# Fitting a minibinder to the loops of an oxidoreductase

How does a small helical protein grip a surface made mostly of loops? This site, on an NAD(P)-dependent oxidoreductase from Gammaproteobacteria, mixed glycines and exposed backbone with aromatic rings and scattered charges, so polar and greasy groups needed partners within the same small area.

The target sequence: MKVLVLGATGNIGGHILAEALTRGHELTVLIREASKAETLPSGVKAVVGDIDTLDANGDLLSQQDVVIAAVRPPQGQETLLVEMTDKLLKVTDKHKVRLVLSGGAGGLLSPKADQRRLIDDPDYVGPGWKEIAIACAEQLTHCQDSGFSHWTYLAPAAFIGGTEKLGQFRIGTDTLVTDEKGQSKISLPDLATALIDEVEVPQFNGACFTVAY

The starting minibinder: SRRERLRREFREAIERVRDRYGDEEREVAEAMFDQVLETQGEDAAEELLAIFEENGGDIQALYDTVVY

Backbone model:
């Protein structure tokens, strides 16, 4: 498949890129600075620009089978995430290309019996992550309200860590997946596996899904 | 205890970047670490400390690792 990746130089984006390459997909990445191209694996085409440049280059977008966005805003600039997402939804709708987002868990429900929003549960979302969690919840809401039907939102586990690729994890939809101790974890390689599995065989068109061990 | 050691080690690591980050930013980073330790356990917290140090004490790296 022809895959365009935004945020490929980030931690999550880098693992997504590596998994897609291993599976034999044709990768293009959008980078903000030409110097970042030196950090990319061989066999990846780099395009320098941003979302506004991407909209202006509709031929690039119309050639892609899917756009993957794995962008995390700088701390203190969380509102940029929602703005970028609105732009991505409009651009991908305009050019009729599927959008798959790796987002955050903020839009999920707490696994506790009251089923409140995760952002309202201090056992999961403390002060240090409150702003990004709210932005991720808004990001998901904007996908749901967009009128575009070809988006998919992967809300990862609460903690992304480890280098192990188990190839096996649980899949949920609206509620944070936790173990018996209330812990929610997925490794970076397995998060990338889950995302590329969805890219190859869509199960969650116009929907959110979440993964954890 | 391992928990006490991990808290001390992170506090020492965050203090080493006081010339780059203000008190508020460092306090938020300590709260992030404490939350991971309490909710995800000692192995996850130790991994978060390692990520912080491997990235040269970059608070953005912590922020990027835990996803809510």
């Amino acid at each position: 498949m022809k895959v365009l990746v935004l945020g490929a130089t980030g931690n999550i984006g880098g693992h997504i890129l590596a998994e897609a390459l291993t599976r034999g997909h044709e990768l293009t990445v959008l980078i903000r600075e030409a110097s970042k191209a030196e950090t990319l694996p061989s066999g990846v085409k780099a395009v320098v620009g941003d979302i506004d440049t991407l909209d202006a280059n509709g031929d690039l977008l119309s050639q892609q089978d899917v756009v993957i966005a794995a962008v995390r805003p700088p701390q203190g600039q969380e509102t940029l995430l929602v703005e970028m997402t609105d732009k991505l939804l409009k651009v991908t709708d305009k050019h009729k290309v599927r959008l798959v987002l790796s987002g955050g868990a903020g839009g999920l429900l707490s696994p506790k019996a009251d089923q409140r929003r995760l952002i309202d549960d201090p056992d999961y979302v403390g002060p240090g992550w409150k702003e990004i969690a709210i932005a991720c919840a808004e990001q998901l809401t904007h996908c749901q309200d967009s009128g575009f039907s070809h988006w998919t939102y992967l809300a990862p586990a609460a903690f992304i860590g480890g280098t192990e690729k188990l190839g096996q994890f649980r899949i949920g939809t609206d509620t944070l997946v936790t173990d018996e101790k209330g812990q929610s974890k997925i490794s970076l390689p397995d998060l990338a596996t889950a995302l590329i599995d969805e890219v190859e065989v869509p199960q969650f068109n116009g929907a959110c899904f979440t993964v954890a061990y | 205890s391992r928990r006490e050691r991990l808290r001390r080690e992170f506090r020492e690591a965050i203090e080493r970047v006081r010339d780059r980050y203000g008190d508020e930013e460092r306090e938020v980073a300590e709260a992030m670490f404490d939350q991971v330790l309490e909710t995800q356990g000692e192995d996850a917290a130790e991994e978060l400390l390692a990520i912080f140090e491997e990235n040269g004490g970059d608070i953005q790296a912590l922020y990027d690792t835990v996803v809510y």

Every structure and outcome here was computed, and none was confirmed by experiment.

The binder had 68 residues, so higher numbers always belong to the target. At the start, its second helix lay against the target's W129 and F159, its third against F159 and G161, and its fourth led into a short tail that also reached the site. Each step mutated the best design so far, the incumbent.

## 1. A31E/Q60N/T65Q

The binder's A31 had no steady contact, Q60 hydrogen-bonded to the backbone of the target's P73 and Q75, and T65 rested on F159. The computed result of A31E/Q60N/T65Q was tighter binding, and all three mutations were kept.

E31 brushed P127, G128 and W129, N60 only grazed Q75, and Q65 formed a backbone-to-backbone hydrogen bond with I160. The gain could not be assigned to any one of them.

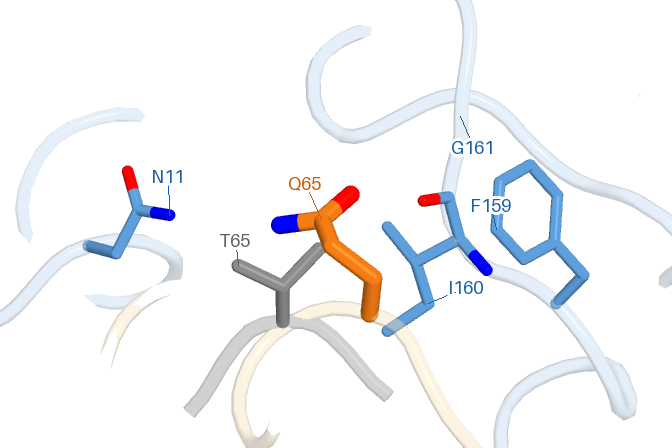
T65Q near the target's F159, I160 and G161, with the old side chain gray, the new one orange and target residues blue. Each close-up shows one of several predicted models, with close polar atoms joined by dashes; the text follows the consensus of the predictions, so the two can differ.

## 2. Y68S

The binder's terminal Y68 lay against I132 and A133, its backbone bonded to G106. Compared with the incumbent, Y68S was predicted to bind better, and it took over.

Serine kept I132 and G106 and added a backbone bond to A105, while the binder's E31 settled against G126, P127 and G128. A small side chain may have let the tail seat its backbone more easily.

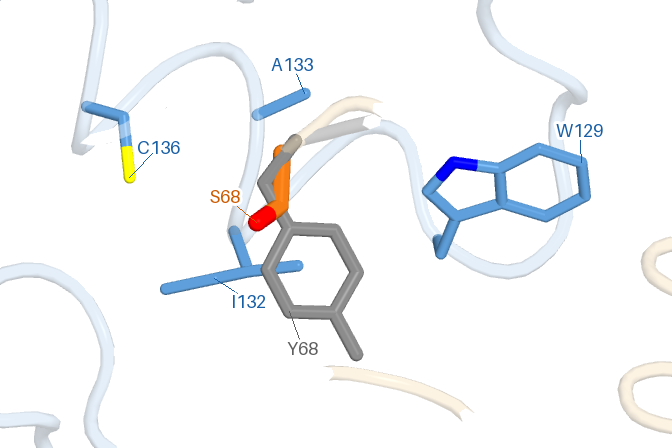
Y68S with the target's W129, I132, A133 and C136.

## 3. V66T

V66, at the start of the tail, leaned on the target's W129. V66T was expected to weaken the complex greatly and was dropped.

Threonine barely reached W129 and A158, and the binder's E31 also lost W129. Threonine is shaped like valine but trades a methyl for a hydroxyl, so this spot probably needed a nonpolar surface.

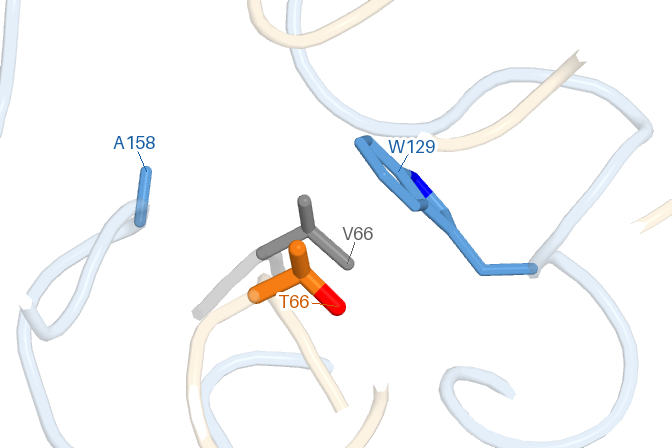
V66T beside the target's W129 and A158.

## 4. A44W

A44, in the third helix, sat against the target's F159. Given A44W, the variant was expected to fall far short of the incumbent in binding, and alanine stayed.

The model could not place the binder with confidence. Most likely an indole did not fit where a methyl had met the ring.

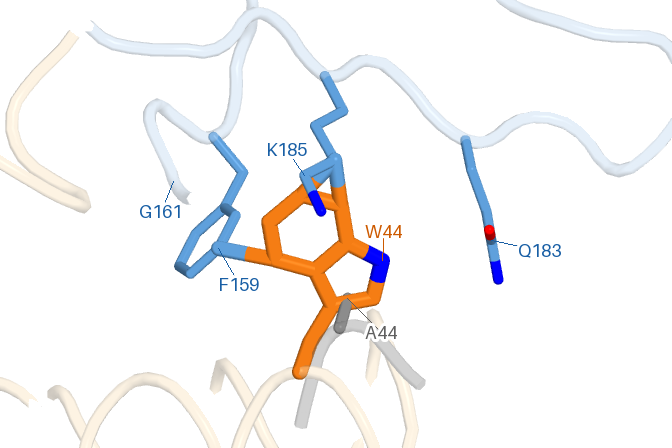
A44W with the target's F159, G161, Q183 and K185.

## 5. E47R/L48M/S68D

The binder's E47 touched F159, bonded to the G162 backbone and formed a salt bridge with K185. L48 also touched F159, and S68 held A105, G106 and I132. In the E47R/L48M/S68D variant, the predicted interaction was much weakened, and it was discarded.

No reliable arrangement emerged. Arginine may have repelled K185, or aspartate may have crowded extra charge onto the terminus, but these effects were not separated.

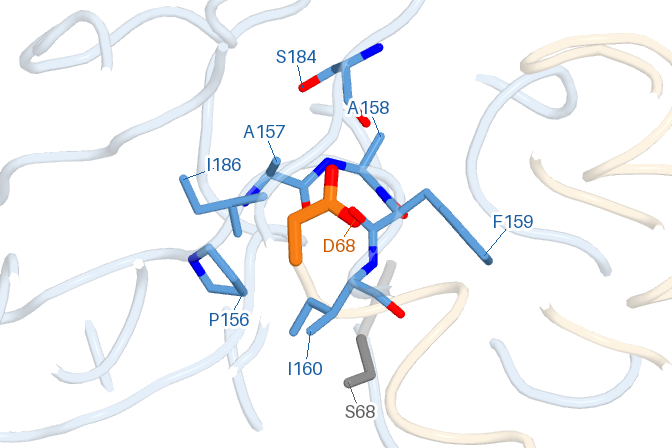
S68D, with the variant laid onto the earlier design's pose, near the target's P156, A158, F159 and I160.

## 6. M32T

M32, in the second helix, packed against the target's W129. Applied to the incumbent, M32T strongly disfavored binding in the model, so methionine remained.

Threonine still touched W129, but the binder's E31 lost G126, P127 and G128. A shorter, more polar side chain probably covered the indole less well.

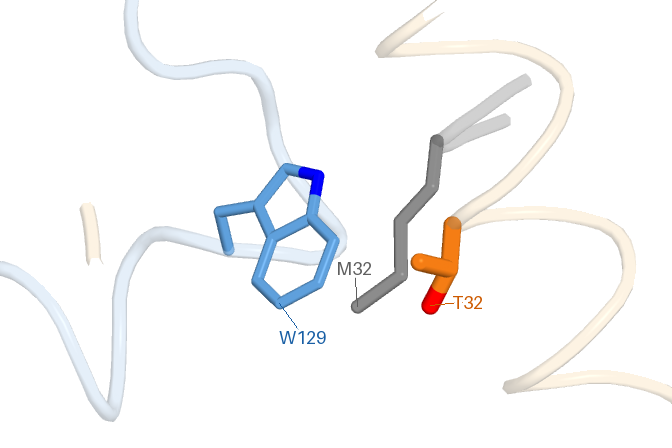
M32T beside the target's W129.

## 7. Q35W

The binder's Q35 hydrogen-bonded to the backbone of D123 and Y124 and lay against both residues and W129. For Q35W, the computation gave much weaker binding, and the incumbent stood.

Tryptophan kept that packing and even reached A158, but lost the bond to Y124, while the binder's E31 slipped off G126, P127 and G128. Its bulk may have disturbed the fit along this loop.

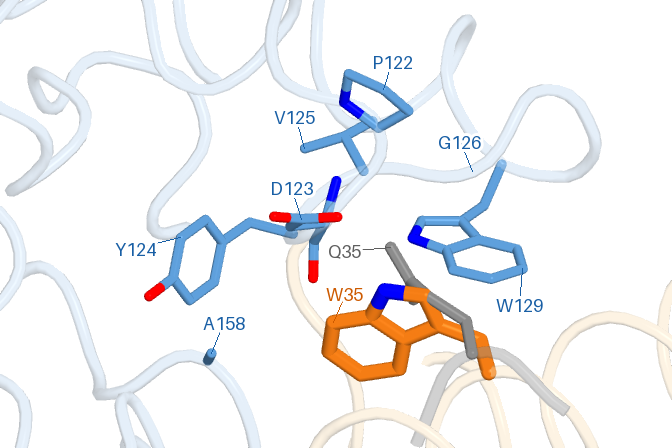
Q35W with the target's D123, Y124, W129 and A158.

## 8. E31A/Q35H/S68Y

The binder's E31 lay along G126 to W129, Q35 held the D123 and Y124 backbone, and S68 met A105, G106 and I132. Against the incumbent, E31A/Q35H/S68Y was judged about equivalent in predicted binding and was not adopted.

Alanine only grazed W129, histidine reproduced glutamine's bonds, and tyrosine spread across L118, Y124, V125, A133 and A158. Gains and losses may have cancelled, or each may have been small.

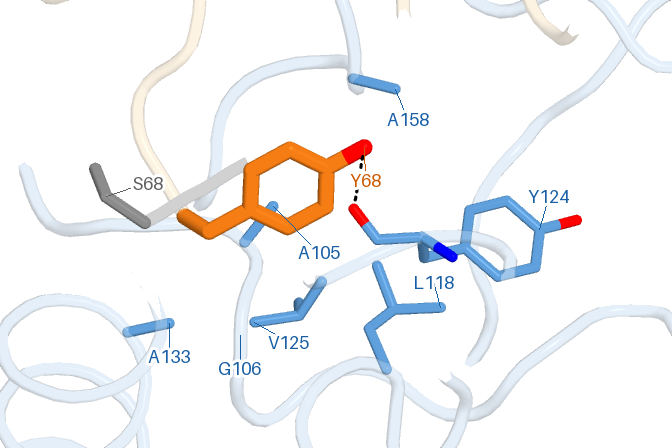
S68Y among the target's A105, G106, L118, Y124, V125, A133 and A158.

## 9. E47I

The binder's E47 still touched F159, bonded to the G162 backbone and paired with K185. E47I was expected to strengthen the complex, and it became the incumbent.

Isoleucine gave up both polar links and lay across F159, G161 and G162, while the backbone of the binder's Q40 bonded to K185. Glycines leave a flat surface, and covering it with hydrocarbon was apparently worth more than the salt bridge. E31 lost G126, P127 and G128 here too, so that loss alone was unlikely to explain steps 6 and 7.

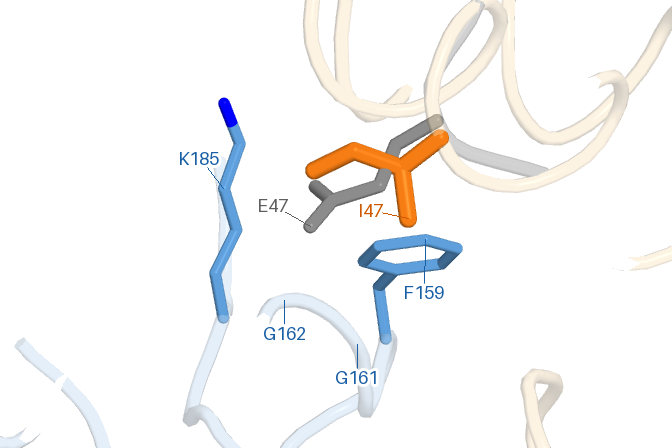
E47I with the target's F159, G161, G162 and K185.

## 10. I14V/Q35H/V36I/A44S

The binder's I14 made no steady target contact, Q35 held the D123 and Y124 backbone, and V36 and A44 both touched F159. With I14V/Q35H/V36I/A44S, the variant was expected to surpass the incumbent in binding, and all four were carried forward.

V14 stayed off the interface, histidine preserved both bonds, and I36 and S44 remained on F159. The binder's I51 picked up G161, and Q65 gained a bond to the I160 backbone. Modest growth around F159 may have improved the fit, though no mutation was isolated.

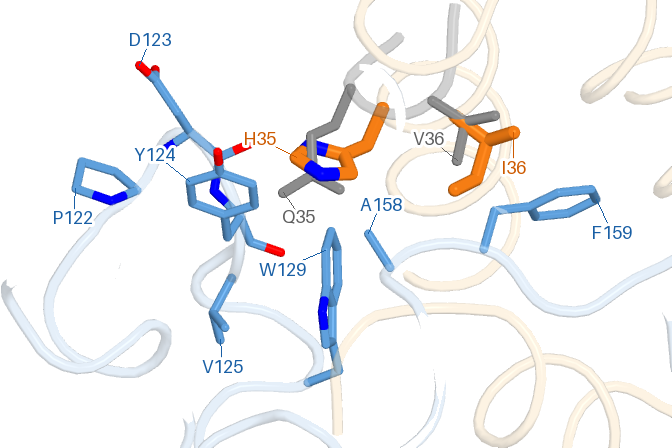
Q35H and V36I with the target's D123, Y124, W129 and F159.

## 11. E31Y

By now the binder's E31 rested on W129 alone. In the E31Y variant, the modelled interaction was greatly weakened, so glutamate was retained.

Tyrosine scarcely met W129, and the binder's H35 lost its packing on D123 and its bond to Y124. Since alanine had been tolerated here among other mutations, the ring's bulk seemed a likelier cause than the missing charge.

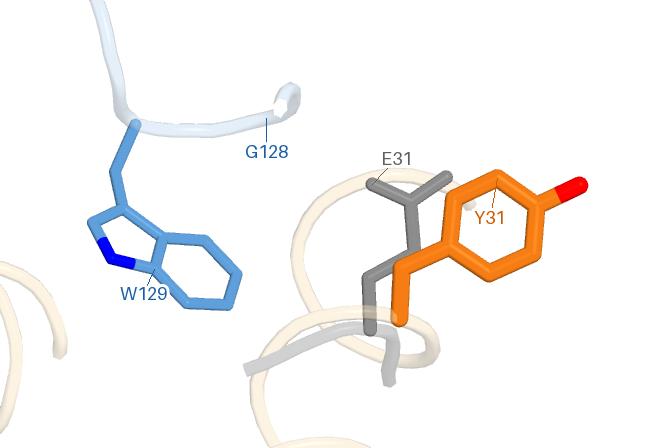
E31Y near the target's G128 and W129.

## 12. E25Q/L48A/I51N

The binder's E25 had no steady partner, L48 lay on F159, and I51 on G161. Applied to the incumbent, E25Q/L48A/I51N was predicted to favor binding, and the variant replaced it.

A48 only skimmed F159, and neither Q25 nor N51 held the target. The binder's H35 lost its bond to Y124, and Q65 its backbone-to-backbone bond with I160. These contacts did not explain the improvement.

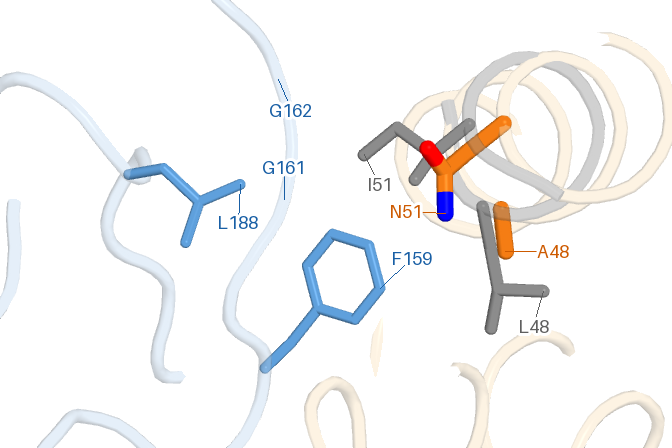
L48A and I51N near the target's F159, G161 and G162.

## 13. Q40S/I47Q/Y63W

The binder's Q40 touched F159 and Q183 and hydrogen-bonded with S184 and K185. I47 covered F159, G161 and G162, and Y63 lay on Q75 and W129. Computed binding for Q40S/I47Q/Y63W was much weaker, and the set was rejected.

Serine kept only F159, glutamine at 47 lost that ring, and tryptophan traded Q75 for I132. The binder's S44 also lost a bond to K185. Thinner contact around F159 and K185 was a plausible cause, though all three mutations remained suspects.

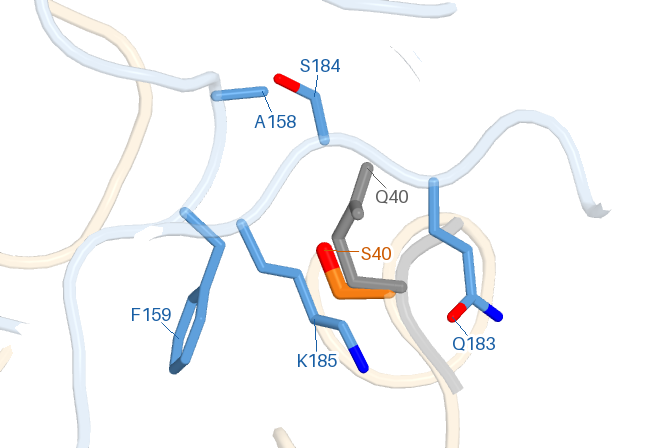
Q40S with the target's F159, Q183, S184 and K185.

## 14. H35W/Q40S/Q65W

The binder's H35 bonded to the D123 backbone and touched Y124 and W129. Q40 spanned F159 and Q183 to K185, and Q65 touched F159 and bonded to the I160 backbone. Set against the incumbent, H35W/Q40S/Q65W was predicted to bind far worse and was left behind.

The binder's position became uncertain. Tryptophan at 35 had already fared badly alone, so the roles of the other two mutations could not be read.

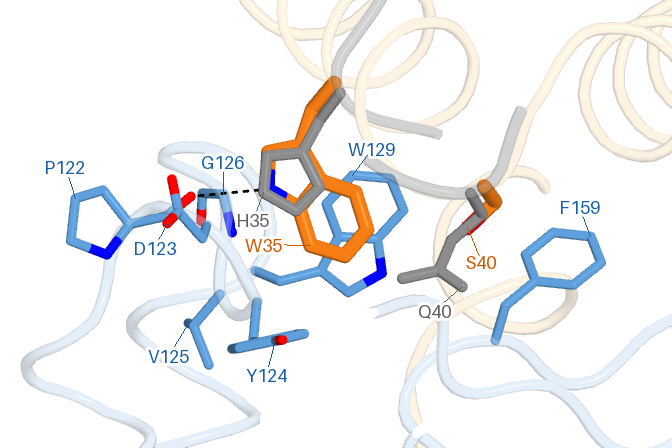
H35W and Q40S with the target's D123, Y124, W129 and F159.

## 15. R3A/Y21L/T39R

The binder's R3 and Y21 had no steady target contacts, and T39 grazed D123 and Q183. R3A/Y21L/T39R was expected to leave the strength of the complex about unchanged and was not kept.

A3 and L21 stayed clear of the target, while R39 formed a salt bridge with D123. An ion pair at the rim may barely repay the cost of shedding water.

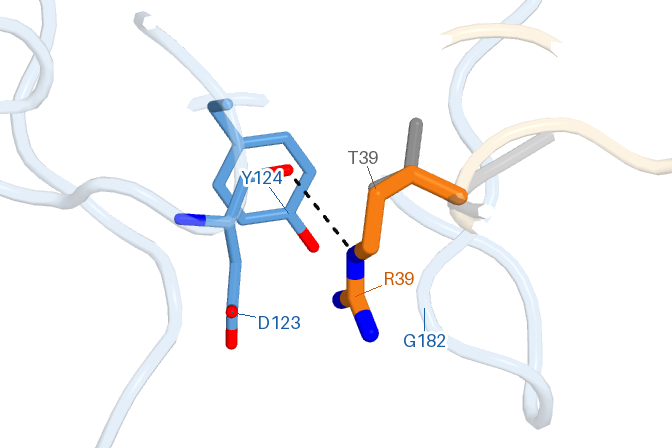
T39R near the target's D123, Y124 and G182.

## 16. E30L/M32I/Y63L

The binder's E30 lacked a steady contact, M32 touched W129, and Y63 touched both Q75 and W129. Given E30L/M32I/Y63L, the variant was expected to roughly equal the incumbent in binding, and the incumbent stayed.

L30 found no partner, and both I32 and L63 remained on W129. Isoleucine branches as threonine does, which suggested that polarity or small size had been the trouble in step 6.

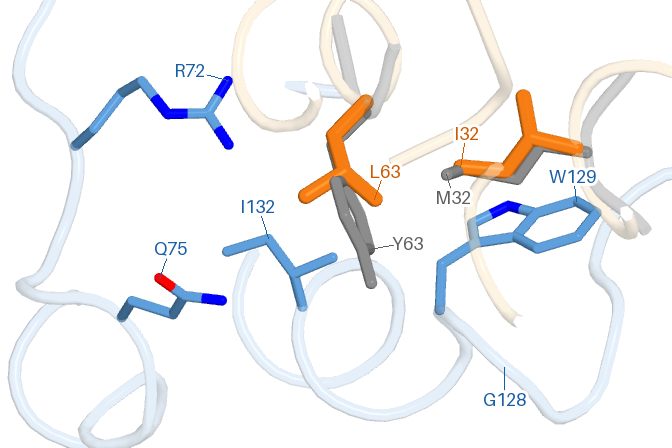
Y63L and M32I with the target's R72, Q75, W129 and I132.

## 17. T39L/I47E/N60Q/S68Y

The binder's T39 brushed D123 and Q183, and N60 brushed Q75. I47 covered F159, G161 and G162, while S68 held G106 and I132. In the T39L/I47E/N60Q/S68Y variant, the predicted interaction was sharply weakened, and none of the four was kept.

Leucine reached Y124, Q60 held nothing steadily, and tyrosine lay against R72. Glutamate regained the K185 salt bridge but left F159, and the binder's Q40 and S44 lost their bonds to K185. Undoing the gains of steps 2 and 9 probably contributed.

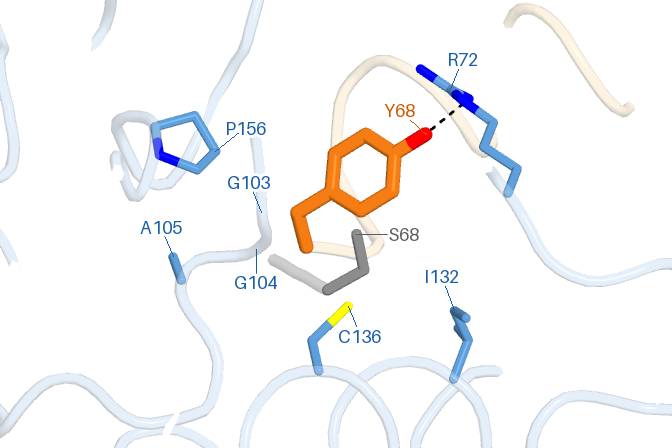
S68Y with the target's R72, G104, A105 and I132.

## 18. V17A

V17, in the binder's first helix, made no steady contact with the target. Applied to the incumbent, V17A disfavored binding in the prediction, and valine remained.

Alanine made no contact either, so the interface offered no explanation. The smaller side chain may have loosened the binder's own helical packing.

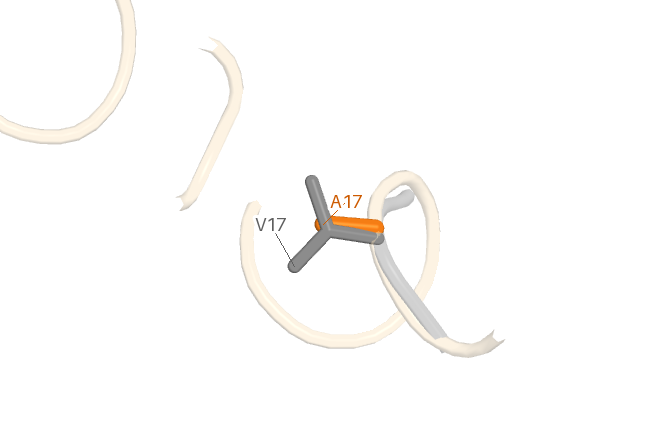
V17A, with no target residue close enough to be drawn.

## What this target wants from a binder

The best design came from step 12 and was predicted to bind far better than the start, with a confidently modelled interface. It combined the mutations of steps 1, 2, 9, 10 and 12.

Its sequence: SRRERLRREFREAVERVRDRYGDEQREVAEEMFDHILETQGEDSAEIALANFEENGGDINALYDQVVS

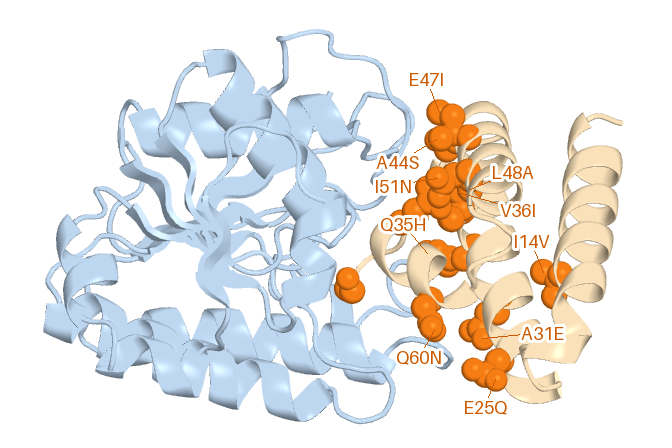
The whole final complex, with the target pale blue, the binder pale orange and side chains that differ from the start as orange spheres.

The predictions favored an interface built around two target rings. Against W129, they favored nonpolar binder residues: valine at 66 and methionine, or possibly isoleucine, at 32. Around F159, they favored a small alanine or serine at 44 and isoleucine at 47, which also covered G161 and G162. I36 and Q65 touched the same ring, though neither was tested alone.

Along the target's loops, the predictions favored moderately sized hydrogen-bonding residues: glutamine or histidine at 35 for the D123 backbone, and probably glutamine at 40 for S184 and K185. In the tail, they favored a small serine at 68 with its backbone bonded to G106. The neighboring V67, never varied, packed among L118, Y124, V125 and A158.

They disfavored tyrosine at 31, tryptophan at 35 or 44, threonine at 32 or 66, and trimming V17 away from the interface. Salt bridges from 39 or 47 showed no predicted advantage over the uncharged alternatives. Overall, the predictions favored close nonpolar cover for the rings and well-sized partners for the exposed backbone.